The target is a DUF2158 domain-containing protein from Pseudomonas.

Target sequence: MSNFEKGDLVVLNSGGPVMTVRDVDNDTSDGYSVQVTCDWFDKADQHHTATFNAEMIEKGGSRLRGSTL

Starting minibinder sequence: GPLPELSEAQLGDLRAMFLNGQHEAILPFIESLADSEAEAERFKRQLYREVERREGPEARRRLVAAMARVEERRRRRAQ

Here is the predicted structure of the unmutated complex.
Amino acid sequence: MSNFEKGDLVVLNSGGPVMTVRDVDNDTSDGYSVQVTCDWFDKADQHHTATFNAEMIEKGGSRLRGSTL
Amino acid sequence: GPLPELSEAQLGDLRAMFLNGQHEAILPFIESLADSEAEAERFKRQLYREVERREGPEARRRLVAAMARVEERRRRRAQ
């Protein structure tokens, strides 16, 4: 049910920093989990990027509406 | 009040990063949770103990080696 798109705000299921989805690799035809590459900043304002299985993340703590159109 | 420790859920996610081979995510995530270098080191040790407890001493050795490689790569990038 959780489908991720570039620009989505996400967190790990355990919480932690809010991250932004940079890229989603949806190719599951070979039985791989969906891979989601995320960006975030830590408390010292240092930028990080990492890739997670989609099962490890959920959409962030606040709703976003793409409504400016 | 309770000492600042990683929760069971946080340890679970970090352990999953290790088991999924996503070793480059572990230190940045720990550092994002920690308020100091000392706390980050404590969280690292907590993860090592948890992996040993749940996955065995060989898994802990693999994790320690993986973290050493990640730390070495980060030092080289900083130079």
């Amino acid at each position: 049910m959780s489908n991720f798109e570039k620009g989505d705000l996400v967190v790990l299921n355990s919480g932690g920093p809010v991250m932004t989805v940079r890229d989603v690799d949806n190719d599951t035809s070979d039985g791989y989990s969906v891979q989601v590459t995320c960006d975030w900043f830590d408390k010292a304002d240092q930028h990080h990027t990492a890739t997670f299985n989609a099962e490890m993340i959920e959409k962030g703590g606040s709703r976003l509406r793409g409504s400016t159109l | 009040g309770p000492l600042p420790e990683l929760s069971e859920a946080q340890l679970g996610d970090l352990r999953a990063m290790f088991l999924n081979g996503q070793h480059e995510a572990i230190l940045p995530f720990i550092e994002s949770l920690a308020d100091s270098e000392a706390e980050a080191e404590r969280f690292k040790r907590q993860l090592y103990r948890e992996v040993e407890r749940r996955e065995g001493p060989e898994a802990r050795r693999r994790l320690v080696a993986a973290m050493a490689r990640v730390e070495e790569r980060r030092r080289r990038r900083a130079q």

Nothing here is measured in a lab: the structures are predicted, and each outcome is called from the predicting model's score for the interface.

## Trial 1: P28S

P28S, in the binder's second helix, ranks better than the starting design and becomes the reference. Like the proline, Ser28 rests against target Trp40 and His48, but it also forms a hydrogen bond to His48. That added bond plausibly explains the gain, which comes even though binder Ser32 loses contact with target Pro17.

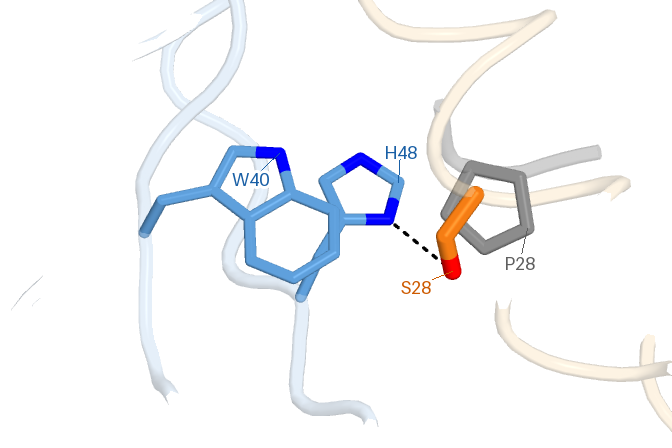
P28S, with the old side chain in gray, the new one in orange, and target Trp40 and His48 in blue. Dashes in these pictures mark polar contacts in a single prediction; only those that persist from model to model count as bonds in the text.

## Trial 2: A9K and S28A

Together, A9K and S28A rank far worse than the reference. The model cannot place this binder with confidence, so there are no new contacts to read. Alanine at 28 lacks the hydroxyl for bonding to target His48, while lysine puts a long, charged chain where Ala9, in the first helix, meets target Ser14. Either change could be responsible.

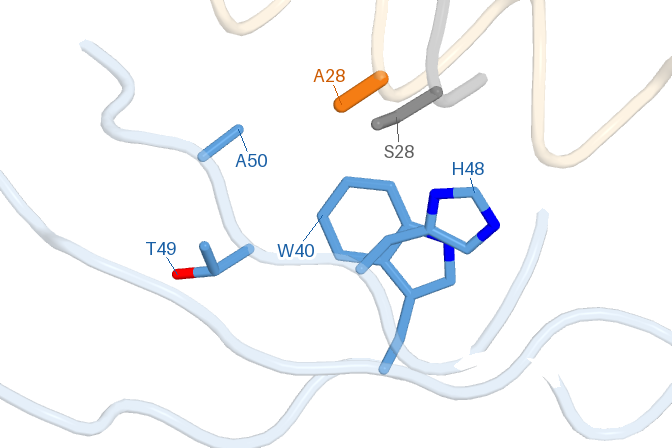
S28A beside target Trp40, His48, Thr49 and Ala50.

## Trial 3: S32T

S32T, in the second helix, leaves the ranking about level and is not kept. Threonine preserves the serine's hydrogen bond to target Trp40. With its extra methyl group it also lies against target Pro17 and Asp42, and a backbone hydrogen bond to Lys43 appears. The added contacts bring no clear advantage.

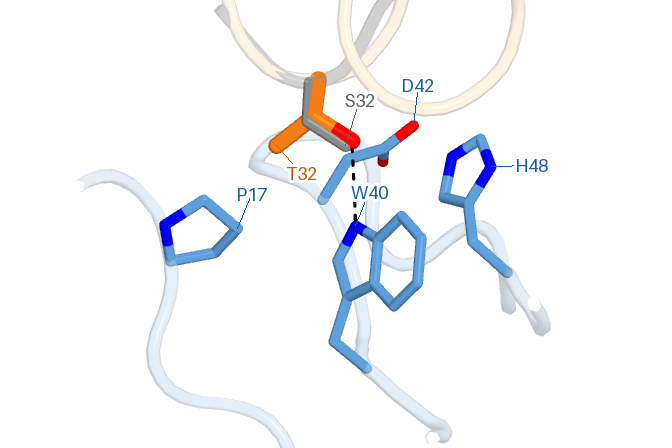
S32T among target Pro17, Trp40, Asp42 and His48.

## Trial 4: A34H

By the score, A34H is inferior to the reference. This position lies in the loop after the binder's second helix, and both alanine and histidine only graze target Lys43. The contacts do not explain the drop.

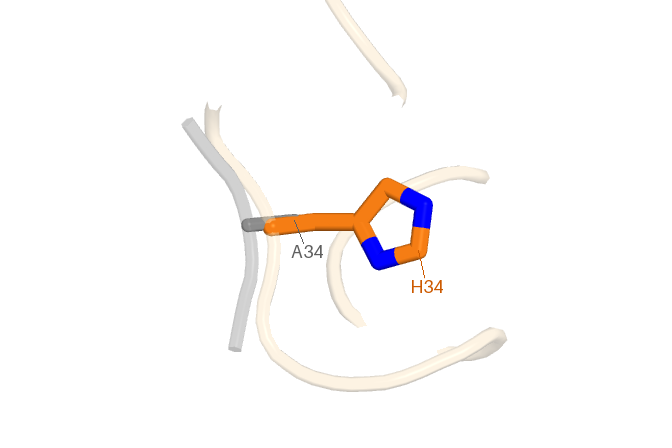
A34H, with no target residue near enough to be drawn.

## Trial 5: D13I, Q22R and S32A

The combination of D13I, Q22R and S32A ranks far worse, and no reliable pose emerges. In the reference, all three binder positions make hydrogen bonds to the target: Asp13 to Ser14, Gln22 to Asn53 and the Thr51 backbone, and Ser32 to Trp40. Isoleucine and alanine side chains cannot form such bonds, and arginine adds length and charge. Losing several polar anchors at once is a likely cause.

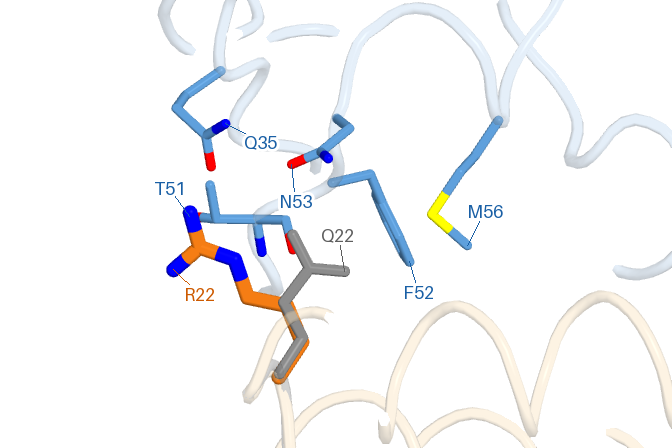
Q22R laid onto the earlier design's pose, near target Gln35, Thr51, Phe52 and Asn53.

## Trial 6: F29L, S32T and R73E

With F29L, S32T and R73E, the design ranks better, and all three changes enter the reference. In the second helix, Leu29 keeps the phenylalanine's hydrophobic contacts with target Leu12 and Pro17 but gives up Trp40 and Phe52. Thr32 makes the same contacts as in trial 3, and position 73, in the fourth helix, has no lasting contact before or after. Binder Ala16 loses its packing against target Met56, and binder Leu33 its backbone bond to target Lys43. Since S32T alone is neutral, the gain probably involves another change or the combination.

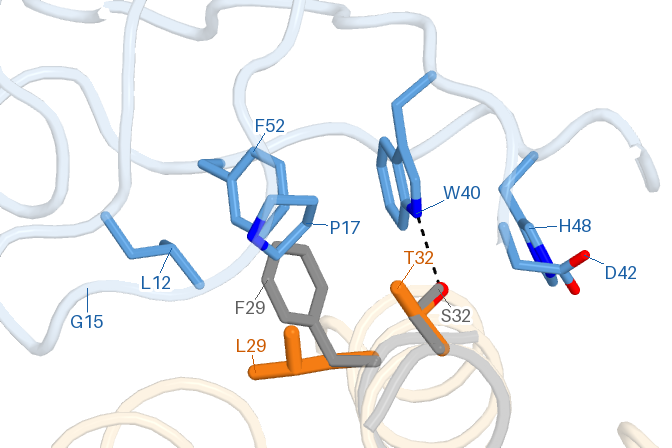
F29L and S32T with target Leu12, Pro17, Trp40, Asp42 and Phe52.

## Trial 7: Q10H and T32I

Q10H with T32I is far inferior by the score, and the binder's placement becomes uncertain. Binder Gln10 hardly reaches target Ser14, whereas Thr32 sits against target Pro17 and Asp42 and bonds to Trp40 and Lys43. Isoleucine is branched like threonine but is larger and has no hydroxyl. That makes T32I the likelier cause, although it is not tested alone.

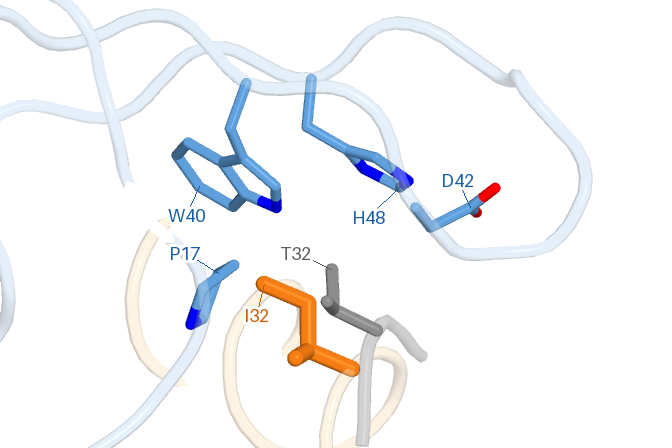
T32I next to target Pro17, Trp40, Asp42 and His48.

## Trial 8: N20S

N20S, in the first helix, ranks worse. Asn20 lightly brushes target Asn53 and Met56, and the shorter serine brushes only Asn53. Binder Asp13 gains a contact with target Met56, but binder Gln22 loses its hydrogen bond to the target's Thr51 backbone. The asparagine may therefore matter indirectly, by helping to position the neighboring binder loop.

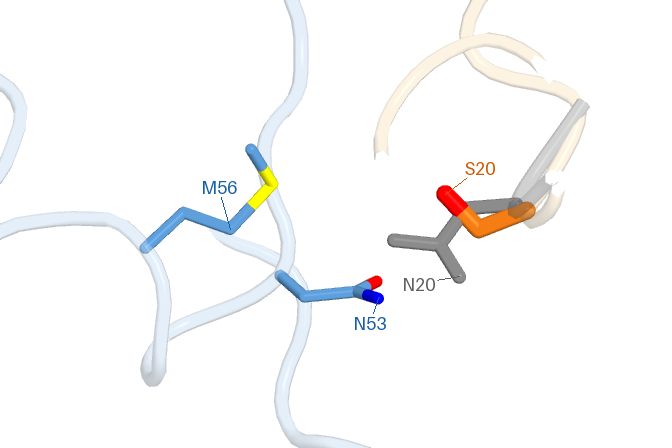
N20S alongside target Asn53 and Met56.

## Trial 9: A16I and Q22N

A16I plus Q22N is superior by the score, and both changes are carried forward. In the first helix, Ala16 scarcely reaches target Met56, while the larger isoleucine packs against it. In the loop, Asn22 retains the bond to the target's Thr51 backbone but drops the glutamine's bonds to Gln35 and Asn53 and its contact with Phe52. Binder Ala25 also loses its packing against Phe52. Better hydrophobic cover of the methionine may outweigh these losses, but neither change is isolated.

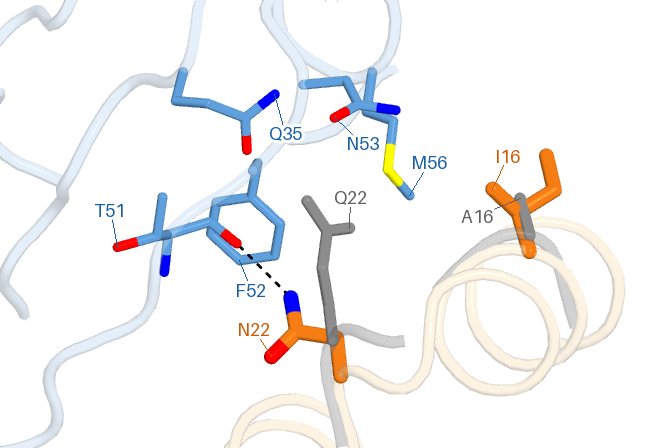
A16I and Q22N with target Gln35, Thr51, Phe52, Asn53 and Met56.

## Trial 10: A9Y and Q10S

Making A9Y and Q10S gives a design that ranks worse than the reference. Tyr9 lies against target Ser14 as the alanine does, and binder position 10 stays at the fringe of that same residue. The large ring finds no new partner, but the contacts offer no clear reason for the decline.

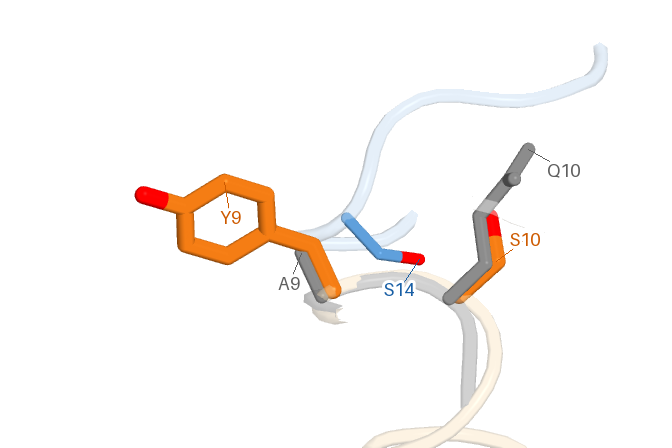
A9Y and Q10S near target Ser14.

## Trial 11: D13S

On its own, D13S ranks worse. Asp13, in the first helix, hydrogen-bonds to both the side chain and the backbone of target Ser14 and also touches Met56. With serine, the binder adopts a different pose, in which position 13 meets target Phe41 and His47. This suggests that the carboxylate helps set the binder's orientation in a way a short hydroxyl side chain cannot.

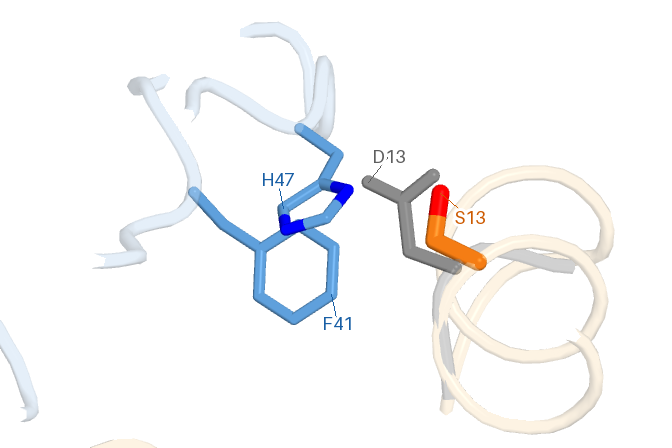
D13S with target Phe41 and His47, the old binder laid onto the new pose.

## Trial 12: A9S

A9S ranks about even with the reference, so Ala9 stays. Both residues sit against target Ser14, and the new hydroxyl makes no hydrogen bond to the target. This binder position seems to accept a small side chain, whether polar or not.

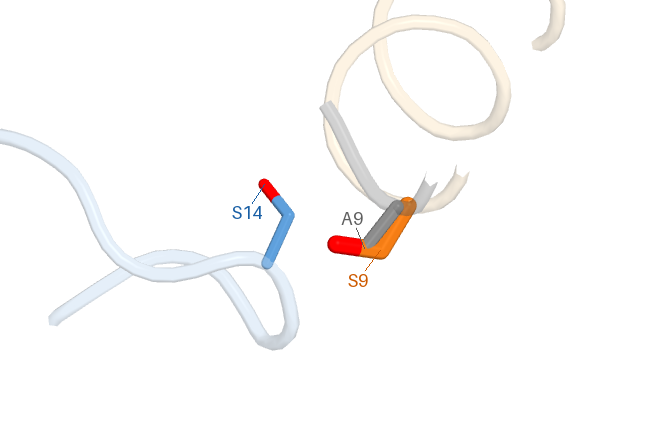
A9S beside target Ser14.

## Trial 13: A25L, S28R and E31Y

A25L, S28R and E31Y, all in the second helix, yield a far inferior score and no dependable pose. Binder Ala25 and Glu31 make only marginal contact in the reference, while Ser28 fits against target Trp40 and His48. Every replacement is larger, so crowding is a reasonable guess, perhaps compounded by losing the serine's bond to His48.

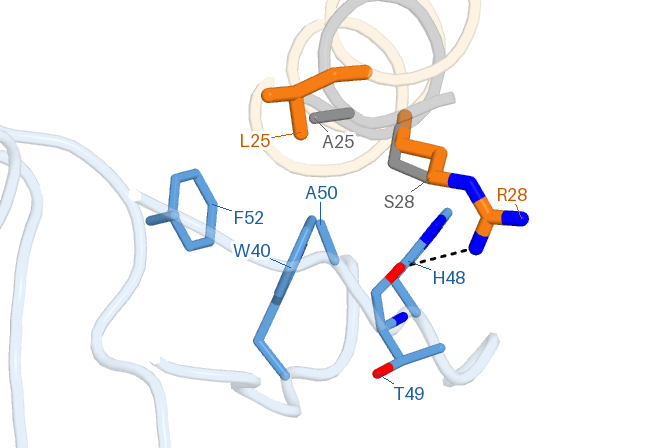
S28R and A25L with target Trp40, His48, Ala50 and Phe52.

## Trial 14: S28Y, T32I and L33Q

The design carrying S28Y, T32I and L33Q ranks far worse, and the model settles on no convincing arrangement. Binder Leu33 only skims target Gly16 and Lys43, but binder Ser28 and Thr32 both touch target Trp40 and bond to His48 and Trp40, respectively. Bulkier residues probably disrupt this close polar fit, in line with the result for Ile32 in trial 7.

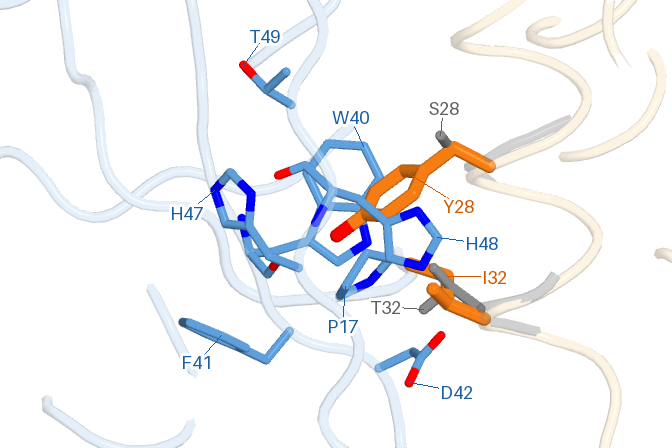
T32I and S28Y laid onto the earlier design's pose, near target Pro17, Trp40, Asp42 and His48.

## Trial 15: S28P, E31R and T32S

S28P and T32S restore two starting residues, and together with E31R they rank worse. Pro28 still touches target Trp40 and His48 but lacks the hydrogen bond. Ser32 keeps its bond to Trp40 while losing the packing there and the backbone bond to target Lys43. Arg31 just grazes target Asp42. Binder Leu29 gains contacts with target Trp40 and Phe52, and binder Leu33 a backbone bond to Lys43, without making up the difference. Trial 1 suggests that the missing His48 bond contributes.

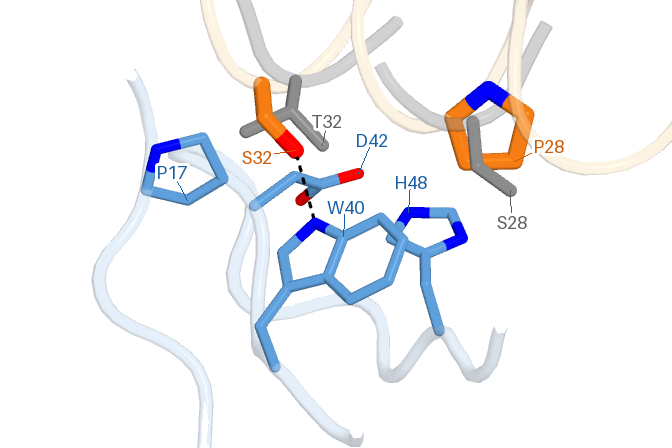
T32S and S28P among target Pro17, Trp40, Asp42 and His48.

## Trial 16: D13L

The single change D13L is far inferior by the score, leaving no trustworthy pose. Leucine resembles aspartate in shape, but its side chain cannot hydrogen-bond to target Ser14. The site therefore appears to need the aspartate's polar chemistry, and filling the space is not enough.

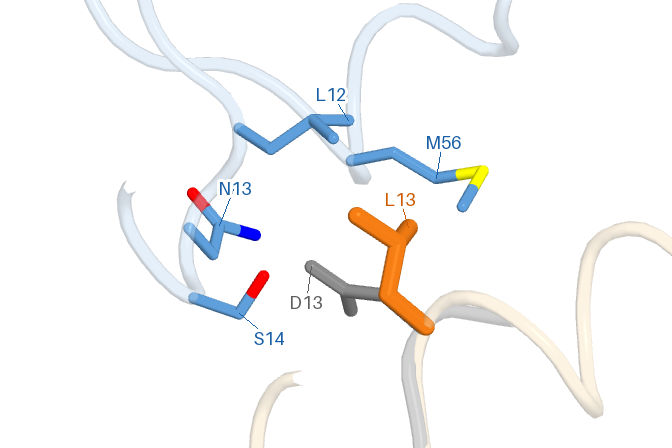
D13L laid onto the earlier design's pose, with target Leu12, Asn13, Ser14 and Met56.

## Trial 17: A25E, L29S and L33N

Combining A25E, L29S and L33N ranks far worse, with the binder no longer reliably placed. All three changes turn nonpolar residues of the second helix polar. Of these, only Leu29 packs firmly against the target, at Leu12 and Pro17. Uncovering that hydrophobic patch may be the main cost, though the helix itself could also be destabilized.

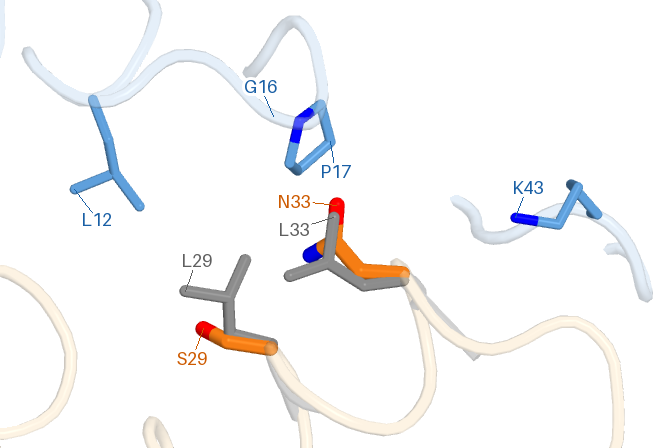
L29S and L33N laid onto the earlier design's pose, near target Leu12, Gly16, Pro17 and Lys43.

## Trial 18: D13M and L33Y

D13M paired with L33Y ranks worse. Met13 still lies against target Ser14 and Met56, but without the aspartate's hydrogen bonds, and binder Ile16 loses its contact with Met56. Tyr33 engages more than the leucine does, touching target Gly16 and making a backbone bond to Lys43, while binder Leu29 gains target Trp40. As with the other replacements of Asp13, the lost bonds to Ser14 are a plausible cause.

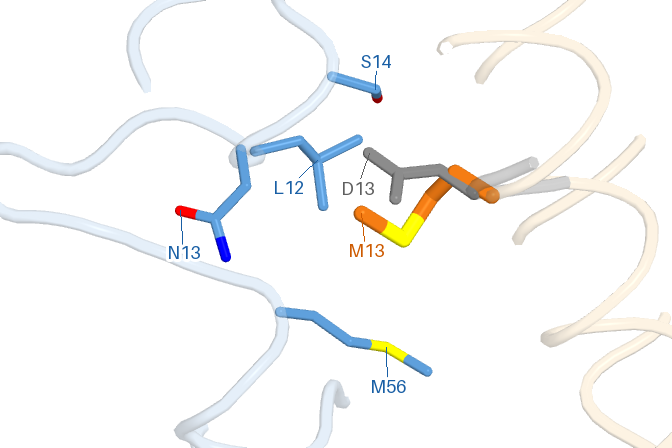
D13M with target Leu12, Asn13, Ser14 and Met56.

## Trial 19: E31A

E31A makes no appreciable difference to the ranking, and the reference stands. Glutamate and alanine alike are at the edge of contact with target Asp42 and His48. Removing a negative charge near Asp42 could ease repulsion, but this binder position seems too peripheral for that to matter.

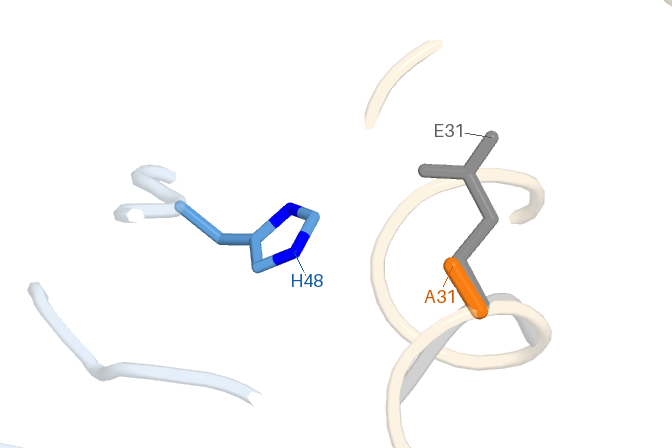
E31A near target His48.

## The resulting design

The best design is the one from trial 9, which carries P28S, F29L, S32T, R73E, A16I and Q22N. It ranks far better than the start, and its interface is predicted with confidence.

Final sequence: GPLPELSEAQLGDLRIMFLNGNHEAILSLIETLADSEAEAERFKRQLYREVERREGPEARRRLVAAMARVEEERRRRAQ

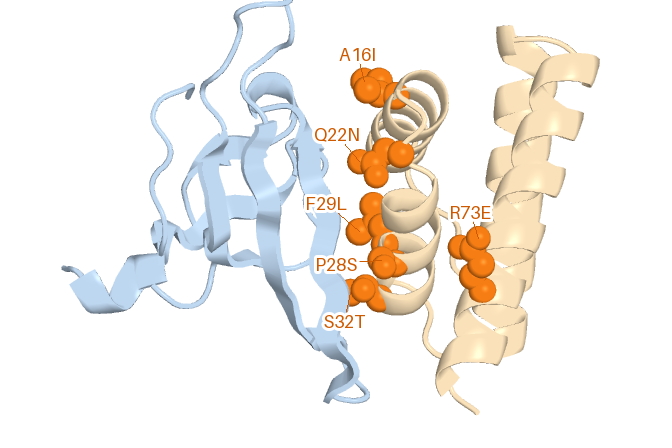
The whole final complex, with the target in pale blue, the binder in pale orange and side chains that differ from the start as orange spheres.

## What this target wants

The predictions favor a binder with polar anchors on two helices and hydrophobic packing between them. On the first helix, Asp13 bonds to target Ser14, and every design that replaces it ranks worse. On the second, small hydroxyl side chains are preferred: serine at 28 for target His48, and threonine or serine at 32 for target Trp40.

Nonpolar side chains suit binder positions 16, 17 and 29, where isoleucine, methionine and leucine together cover target Leu12, Pro17, Phe52 and Met56. In the binder's loops, Asn22 bonds to the target's Thr51 backbone, and Asp35 forms a salt bridge with target Lys43. Binder Met17 and Asp35 are never varied, so their roles rest on modelled contacts alone.

The predictions argue most directly against replacing binder Asp13, and also against proline at 28, serine at 20 and histidine at 34. With less certainty, because those changes come in groups, they disfavor large side chains at 9 and 28, isoleucine at 32, and a small polar residue at 29.